Q: The target is a heavy metal-binding domain-containing protein from Enterococcus.

Target sequence: MRRFDDKYDEGKEAARRMKEIILSTGNINRSYVVRDVIYVAEKFTVDLFDAEVNVDEAMDAAKVHLQEKAARYGADAVINCHFDHEHHTENGQTHSQIFAYGTVVQFIQSTIGG

Starting antibody Fv, numbered sequentially along each chain: VH: DVQLQESGPGLVKPSQSLSLTCTVTGYPDPSVYRWNWIRQFPGNKLEWMGYIFGKRLTSYNPSLKSRISITRDTSKNQFFLQLNSVTTEDTATYYCAITVLDYHYWGQGTLVTVSA VL: DIVLTQSPTIMSVSPGEKVTLTCSASSSVDPGYLYWYQQKPGSSPKVWIYSASKLASGVPARFSGSGSGTSYSLTISSMEAEDAASYFCLQYSNNRFTFGGGTKLELK

Computed backbone of the complex, before any changes:
């Protein structure tokens, strides 16, 4: 009888592979198949233009969220990514959102034909 | 090998602030994790309180947003909960958790009792 | 925000019986961000089912998950004593997690 080895941390491996998913705002120089279009919205209760807010962190949240959704397809990349942002003020509090989308692709081996 | 440990006072008086620390070890890249606080009330109900992503990006349960603050010390692998103006209804077991994709890592929890 | 409703709050089941736990959402939820947790007394909750239907590592094959939109369920094909626990559904949307109220599953 084989025991599961719970020392292998699937979450750490999954996080590493997710981070390896390529995000491109354009195409990519690889052969691929298209699996789907995905989109995310990242909402924040801070003004992204406030001097104390790190815009890089807000963009990273949107990128990580795209990579999370892409990982469910076994994706190698998300291409033609678009990032849009907006903010509004309600009762004196600023709310910010980054909306992002892209095309999920899996690379195919192109050497067989060639 | 991801491990989380809550620490802080187990007893807090009403109207004061509850402050907890979570120490996290064994994670490979802090930039992809959401760093959460969750609590469980005596009736076993769970409530997600909020998370921090990166250094300052927070998302809070709307029922708590005027009272809650979550901060993180990236140099010490710690993140913190502050809950202001507590009442006896804030008595609960408080858990810290970090999440990435479908993998959720929880601490053991720490009971905080709010009592005069 | 999305409200997750689990009924009943307590369920007693004899060994060997089929168990179905339900989780209803106030609006549509992405199944990819729908989780089930199992919690035993004295322990932290553990992810039991993720992506609505996928079993976490070490979860017995008698468990299954299903659903889409606003209606999700966790099924145990044949109740075992070790399955007695509290079960919670969880969803992530709009940068927020939401737990269901939980169902305590007891062995009759």
């Amino acid at each position: 009888m084989r025991r599961f080895d719970d020392k292998y941390d699937e979450g750490k491996e999954a996080a590493r592979r997710m981070k390896e998913i390529i995000l491109s705002t354009g195409n990519i120089n690889r052969s691929y198949v298209v699996r789907d279009v995905i989109y995310v919205a990242e909402k924040f209760t801070v003004d992204l233009f406030d001097a104390e807010v790190n815009v890089d962190e807000a963009m990273d949240a949107a990128k990580v969220h795209l990579q999370e959704k892409a990982a469910r397809y076994g994706a190698d990349a998300v291409i033609n990514c678009h990032f849009d942002h907006e903010h509004h003020t309600e009762n004196g509090q600023t709310h910010s959102q980054i909306f992002a989308y892209g095309t999920v692709v899996q690379f195919i081996q192109s050497t067989i034909g060639g | 090998d991801v491990q989380l440990q809550e620490s802080g006072p187990g007893l807090v008086k009403p109207s004061q602030s509850l402050s907890l620390t979570c120490t996290v070890t064994g994670y490979p890249d802090p930039s992809v994790y959401r760093w959460n606080w969750i609590r469980q009330f005596p009736g076993n109900k769970l409530e997600w309180m909020g998370y921090i992503f990166g250094k300052r990006l927070t998302s809070y349960n709307p029922s708590l947003k005027s009272r809650i603050s979550i901060t993180r010390d990236t140099s010490k692998n710690q993140f913190f909960l502050q809950l202001n103006s507590v009442t006896t209804e804030d008595t609960a077991t408080y858990y810290c958790a970090i999440t990435v994709l479908d993998y959720h890592y929880w601490g053991q929890g720490t009971l905080v009792t709010v009592s005069a | 925000d999305i409200v997750l409703t689990q009924s009943p709050t307590i369920m007693s089941v004899s060994p060997g019986e089929k168990v179905t736990l339900t989780c209803s959402a106030s609006s549509s939820v992405d199944p990819g961000y729908l989780y089930w947790y199992q919690q035993k007394p004295g322990s932290s909750p553990k992810v039991w089912i993720y992506s609505a239907s996928k079993l976490a590592s070490g979860v017995p094959a008698r468990f299954s998950g299903s659903g889409s939109g606003t209606s999700y369920s966790l099924t145990i094909s044949s109740m075992e004593a070790e399955d007695a626990a509290s079960y919670f559904c969880l969803q992530y949307s709009n940068n927020r997690f939401t737990f269901g109220g939980g169902t305590k599953l007891e062995l009759k």

A: Every structure and binding effect here is predicted by a computer model, not measured.

Q: What does S to D at VL position 93, in CDR-L3, do?

A: The modelled interface is essentially unchanged. Neither serine nor aspartate holds a steady contact with the target, so the new charge has no partner. The starting design stays the reference.

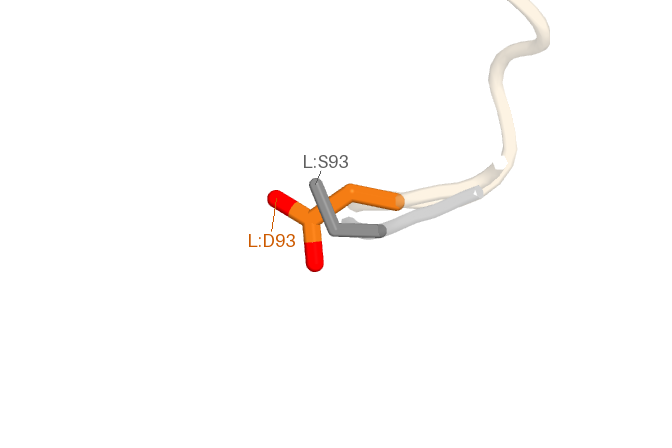
VL S93D, with no target residue near enough to draw; close-ups show old side chains in gray, new ones in orange and target residues in blue. The close-ups each come from a single predicted structure, whose polar contacts are dashed; the discussion ignores those that don't recur across predictions.

Q: And G to A at VL position 32, in CDR-L1?

A: It ranks about level and is not kept. The hydrogen bond to target R72 comes from the backbone, which alanine also supplies. Bonds from VL Y33 to target E68 and VL N95 to target E42 disappear at no evident cost.

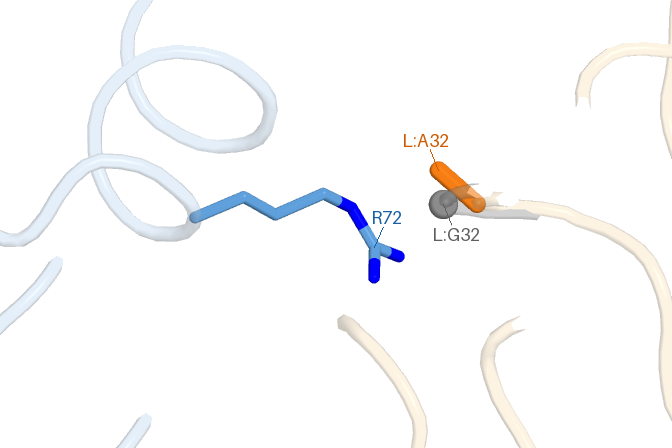
VL G32A with target R72.

Q: How does S to E at VL position 51, in CDR-L2, fare?

A: It scores much like the reference, which stands. Glutamate could in principle pair with target R72, but like serine it only grazes that residue.

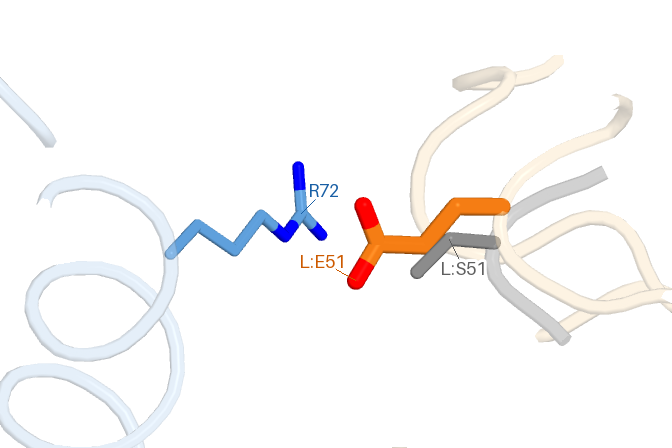
VL S51E with target R72.

Q: What about T to V at VH position 58, in CDR-H2, together with S to D at VL position 93?

A: The modelled interface improves, and the pair becomes the reference. Threonine only brushed target T45, whereas valine packs against it and makes a backbone-to-backbone hydrogen bond. VH S59 also bonds to the backbone of target K43, on the same strand, while VL D93 just reaches target K69.

Valine favors an extended backbone, which may help the loop lie along that strand. Since D93 alone changed little, valine is the likelier cause, though the two may cooperate.

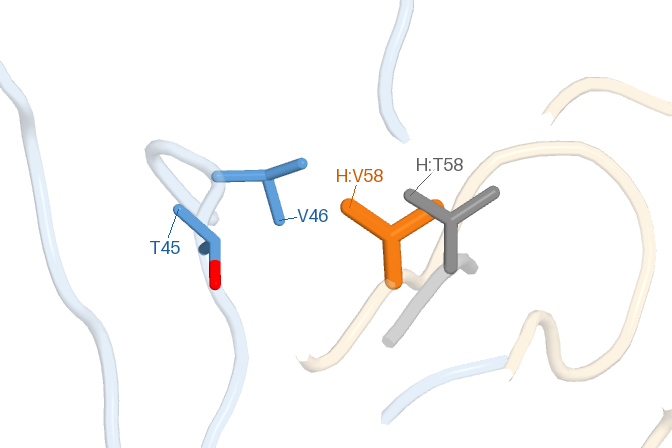
VH T58V with target T45 and V46.

Q: What happens with S to N at VL position 51?

A: The ranking hardly moves, so serine stays. Asparagine skims target R72 just as serine and glutamate do, suggesting that this position is too peripheral to matter much.

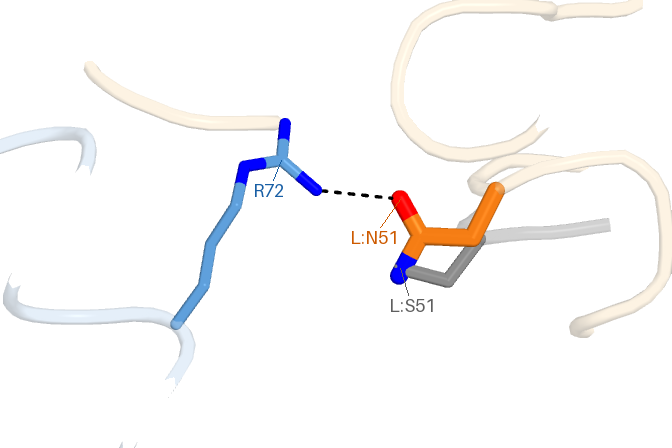
VL S51N with target R72.

Q: And L to A at VH position 57, in CDR-H2?

A: It performs on a par in silico and is not adopted. Leucine lies against target F44, E57 and A58, while alanine keeps only F44. The longer side chain's extra reach apparently adds little.

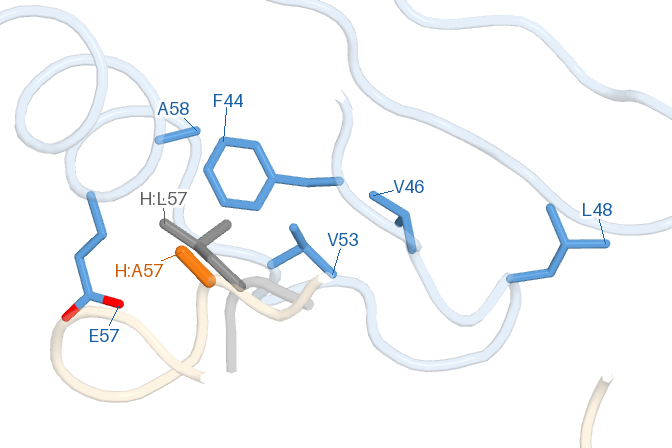
VH L57A with target residues including F44, E57 and A58.

Q: What comes of N to Q at VL position 95, in CDR-L3?

A: This round outperforms the reference in silico and replaces it. Asparagine hydrogen-bonded to target E42 on the strand. Glutamine instead rests against target H65 and bonds to E68, both helical residues. Its extra methylene plausibly lets the same amide group reach a better site. VH S31 also gains a bond to target K19.

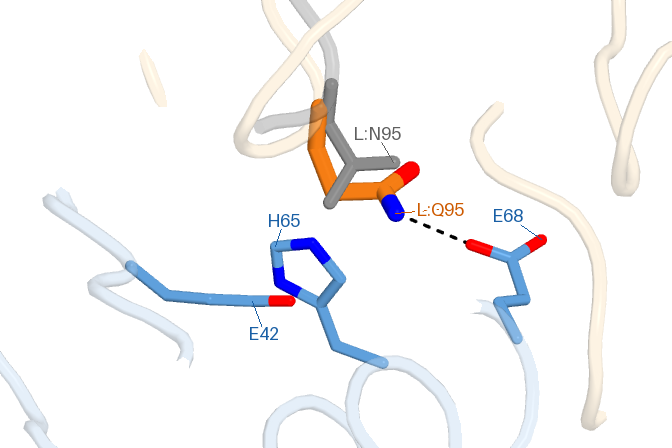
VL N95Q with target E42, H65 and E68.

Q: How about K to H at VH position 55, in CDR-H2?

A: It ranks no better or worse to speak of, and lysine stays. Histidine retains the backbone bond to target E57 and adds packing and further hydrogen bonding there. Meanwhile VH S31 loses its bond to target K19, so gains and losses may cancel.

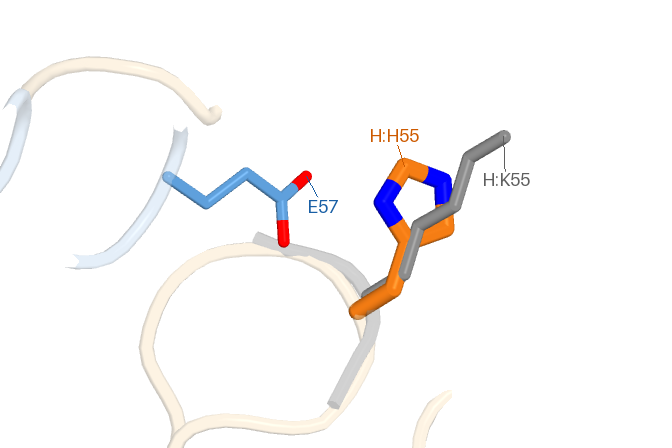
VH K55H with target E57.

Q: What about Y to W at VH position 27, in CDR-H1, with V to L at VH position 58?

A: The pair scores below the reference and is dropped. Tryptophan packs against target K12, which tyrosine only grazed. Leucine, however, loses valine's backbone bond and packing with target T45 and merely brushes F44. Losing that hold on the strand is a plausible cause, but neither swap is tested alone.

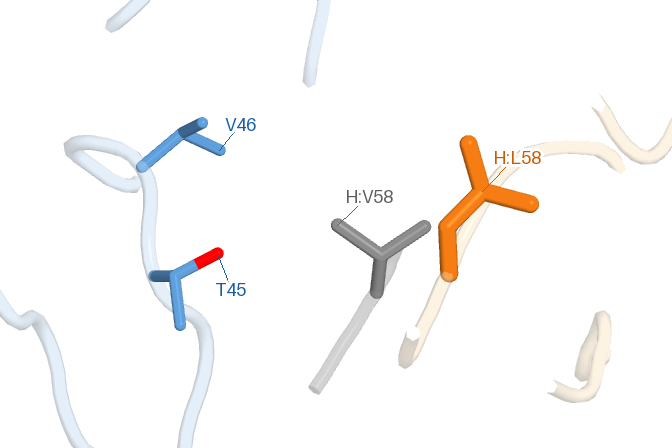
VH V58L with target T45 and V46.

Q: And L to Q at VH position 57?

A: The result is about even, so leucine remains. Glutamine keeps the contact with target F44 but not A58. The binder shifts, and VH R34 trades its salt bridge with target E42 for one with E68. Leucine, alanine and glutamine all reach F44, which may explain the tolerance.

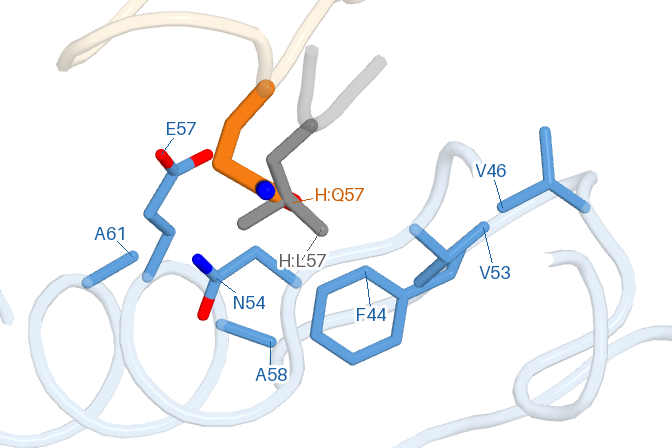
VH L57Q with target residues including F44, E57, A58 and A61.

Q: What does R to T at VH position 34, in CDR-H1, do?

A: It ranks better and becomes the reference. Arginine formed a salt bridge with target E42, packed against A61 and bonded to its backbone. Threonine gives all that up and only grazes target H65.

The gains appear nearby: VH F53 settles against target V64 and H65, and VL N94 bonds to target K69. A smaller side chain probably lets its neighbors fit the helix more closely.

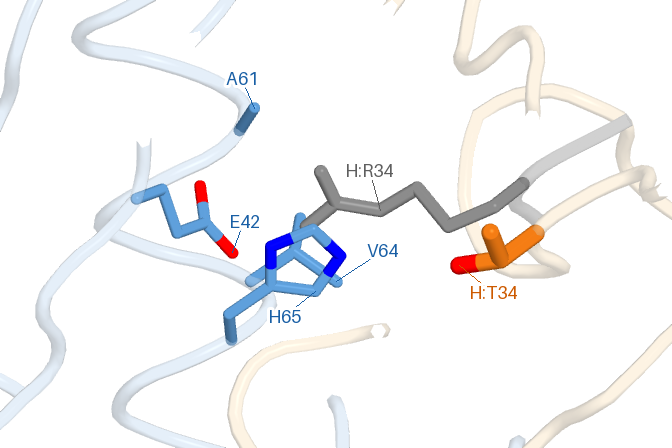
VH R34T with target E42, A61, V64 and H65.

Q: How does Y to R at VL position 33, in CDR-L1, fare?

A: The modelled interface deteriorates sharply, and the swap is rejected. Tyrosine packs against target K69 and R72 and hydrogen-bonds to R72. Arginine still touches R72 but brings a positive charge close to both. Repulsion and the loss of the ring are the likely reasons.

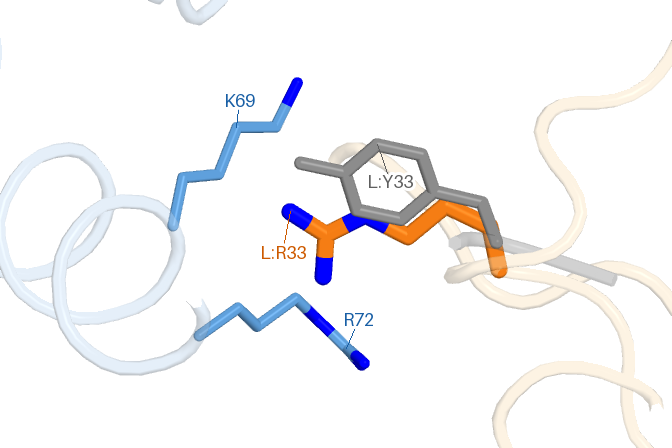
VL Y33R with target K69 and R72.

Q: And Y to N at VH position 105, in CDR-H3?

A: It scores far below the reference, so tyrosine stays. Tyrosine both packs against and hydrogen-bonds to target D9, in a loop, while asparagine makes no lasting contact. VH G26 also loses its bond to target K12, and VH V100 its packing with target A15. Asparagine seems too short to secure this edge of the site.

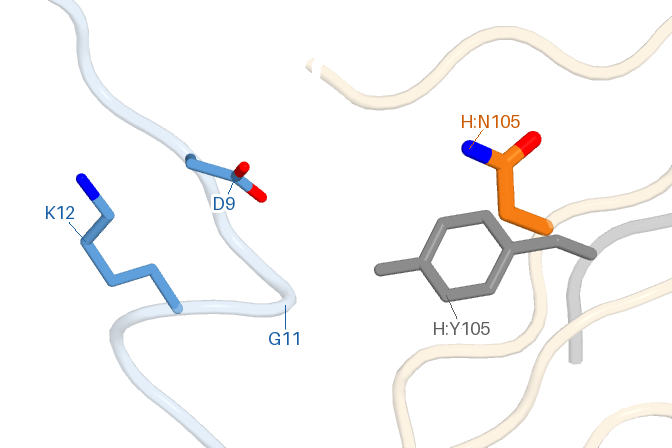
VH Y105N with target D9, G11 and K12.

Q: What happens with G to Y at VH position 26, in CDR-H1?

A: There is little difference in silico, and glycine is retained. Its backbone bond to target K12 vanishes and tyrosine finds no steady partner, so that bond alone appears dispensable.

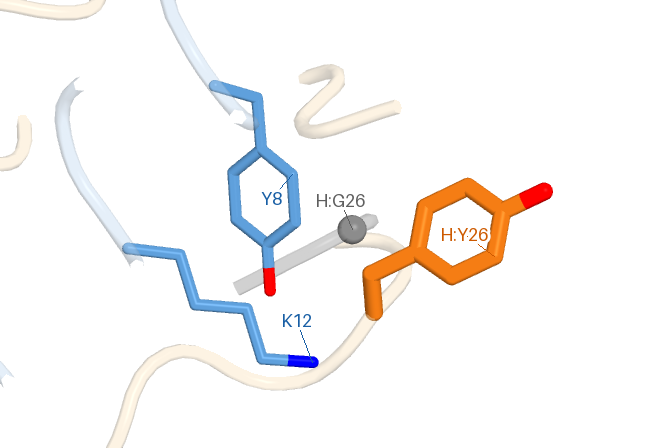
VH G26Y with target Y8 and K12.

Q: What about Y to S at VH position 33, in CDR-H1, with F to S at VH position 53, in CDR-H2?

A: The pair underperforms badly in silico and is discarded. VH Y33 lightly touched target G11, K12 and A15, and VH F53 covered target A61, V64 and H65. Neither serine keeps a steady contact, and the bonds from VH V58 and S59 to the target strand go too. Removing phenylalanine uncovers a largely nonpolar patch, but tyrosine may also support its own loop, so the blame cannot be divided.

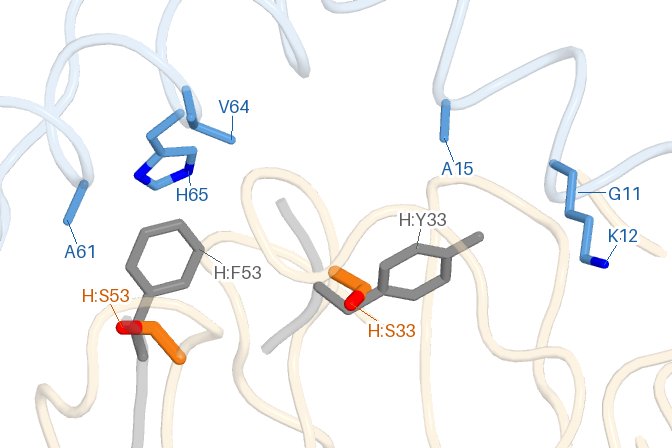
VH F53S and Y33S with target G11, K12, A15, A61, V64 and H65.

Q: And T to Y at VH position 34?

A: It ranks much worse, so threonine stays. Where threonine only brushed target H65, tyrosine bonds to target E42 and the backbone of A61, much as arginine did. Yet VH F53 comes off target V64 and H65, and VH Y51 off target F44. Both large residues rank below threonine, suggesting that bulk here costs more in neighboring packing than its polar bonds return.

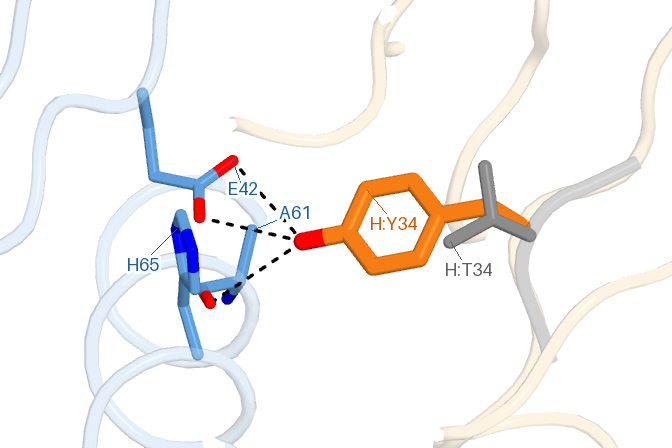
VH T34Y with target E42, A61 and H65.

Q: Which design comes out best overall?

A: The one carrying R to T at VH position 34, T to V at VH position 58, S to D at VL position 93 and N to Q at VL position 95. It ranks far better than the start, with a confidently predicted interface in which VL D93 now forms a salt bridge with target K69.

Its sequence: VH: DVQLQESGPGLVKPSQSLSLTCTVTGYPDPSVYTWNWIRQFPGNKLEWMGYIFGKRLVSYNPSLKSRISITRDTSKNQFFLQLNSVTTEDTATYYCAITVLDYHYWGQGTLVTVSA VL: DIVLTQSPTIMSVSPGEKVTLTCSASSSVDPGYLYWYQQKPGSSPKVWIYSASKLASGVPARFSGSGSGTSYSLTISSMEAEDAASYFCLQYDNQRFTFGGGTKLELK

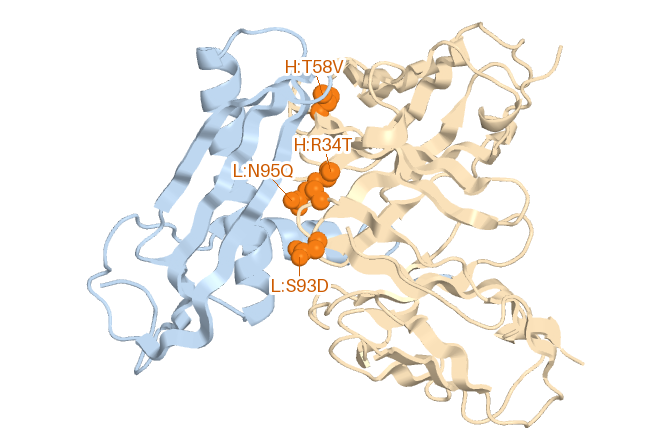
The whole final complex, with the target pale blue, the binder pale orange and side chains that differ from the start as orange spheres.

Q: What does this target want from a binder?

A: The predictions favor close packing against its helices and backbone pairing along its strand. On the VH side, that means tyrosine at 105 for target D9, valine at 58 beside target T45, and a small residue at 34 that leaves room for VH F53 on target A61, V64 and H65. VH V100, L101 and Y103 cover the helical face around target A14, A15 and M18, though no swap tests them.

On the VL side, they favor glutamine at 95 for target H65 and E68, and tyrosine at 33 against target K69 and R72. Aspartates at VL 30 and 93 complement that basic patch, although their separate worth is unproven. VH 26, 55 and 57 and VL 32 and 51 tolerate the swaps tried.

The predictions argue against positive charge at VL 33, bulk at VH 34, a short side chain at VH 105, and removing the rings at VH 33 and 53 together. Leucine at VH 58 is also suspect. An added hydrogen bond or salt bridge appears to be a poor trade when it displaces the surrounding packing.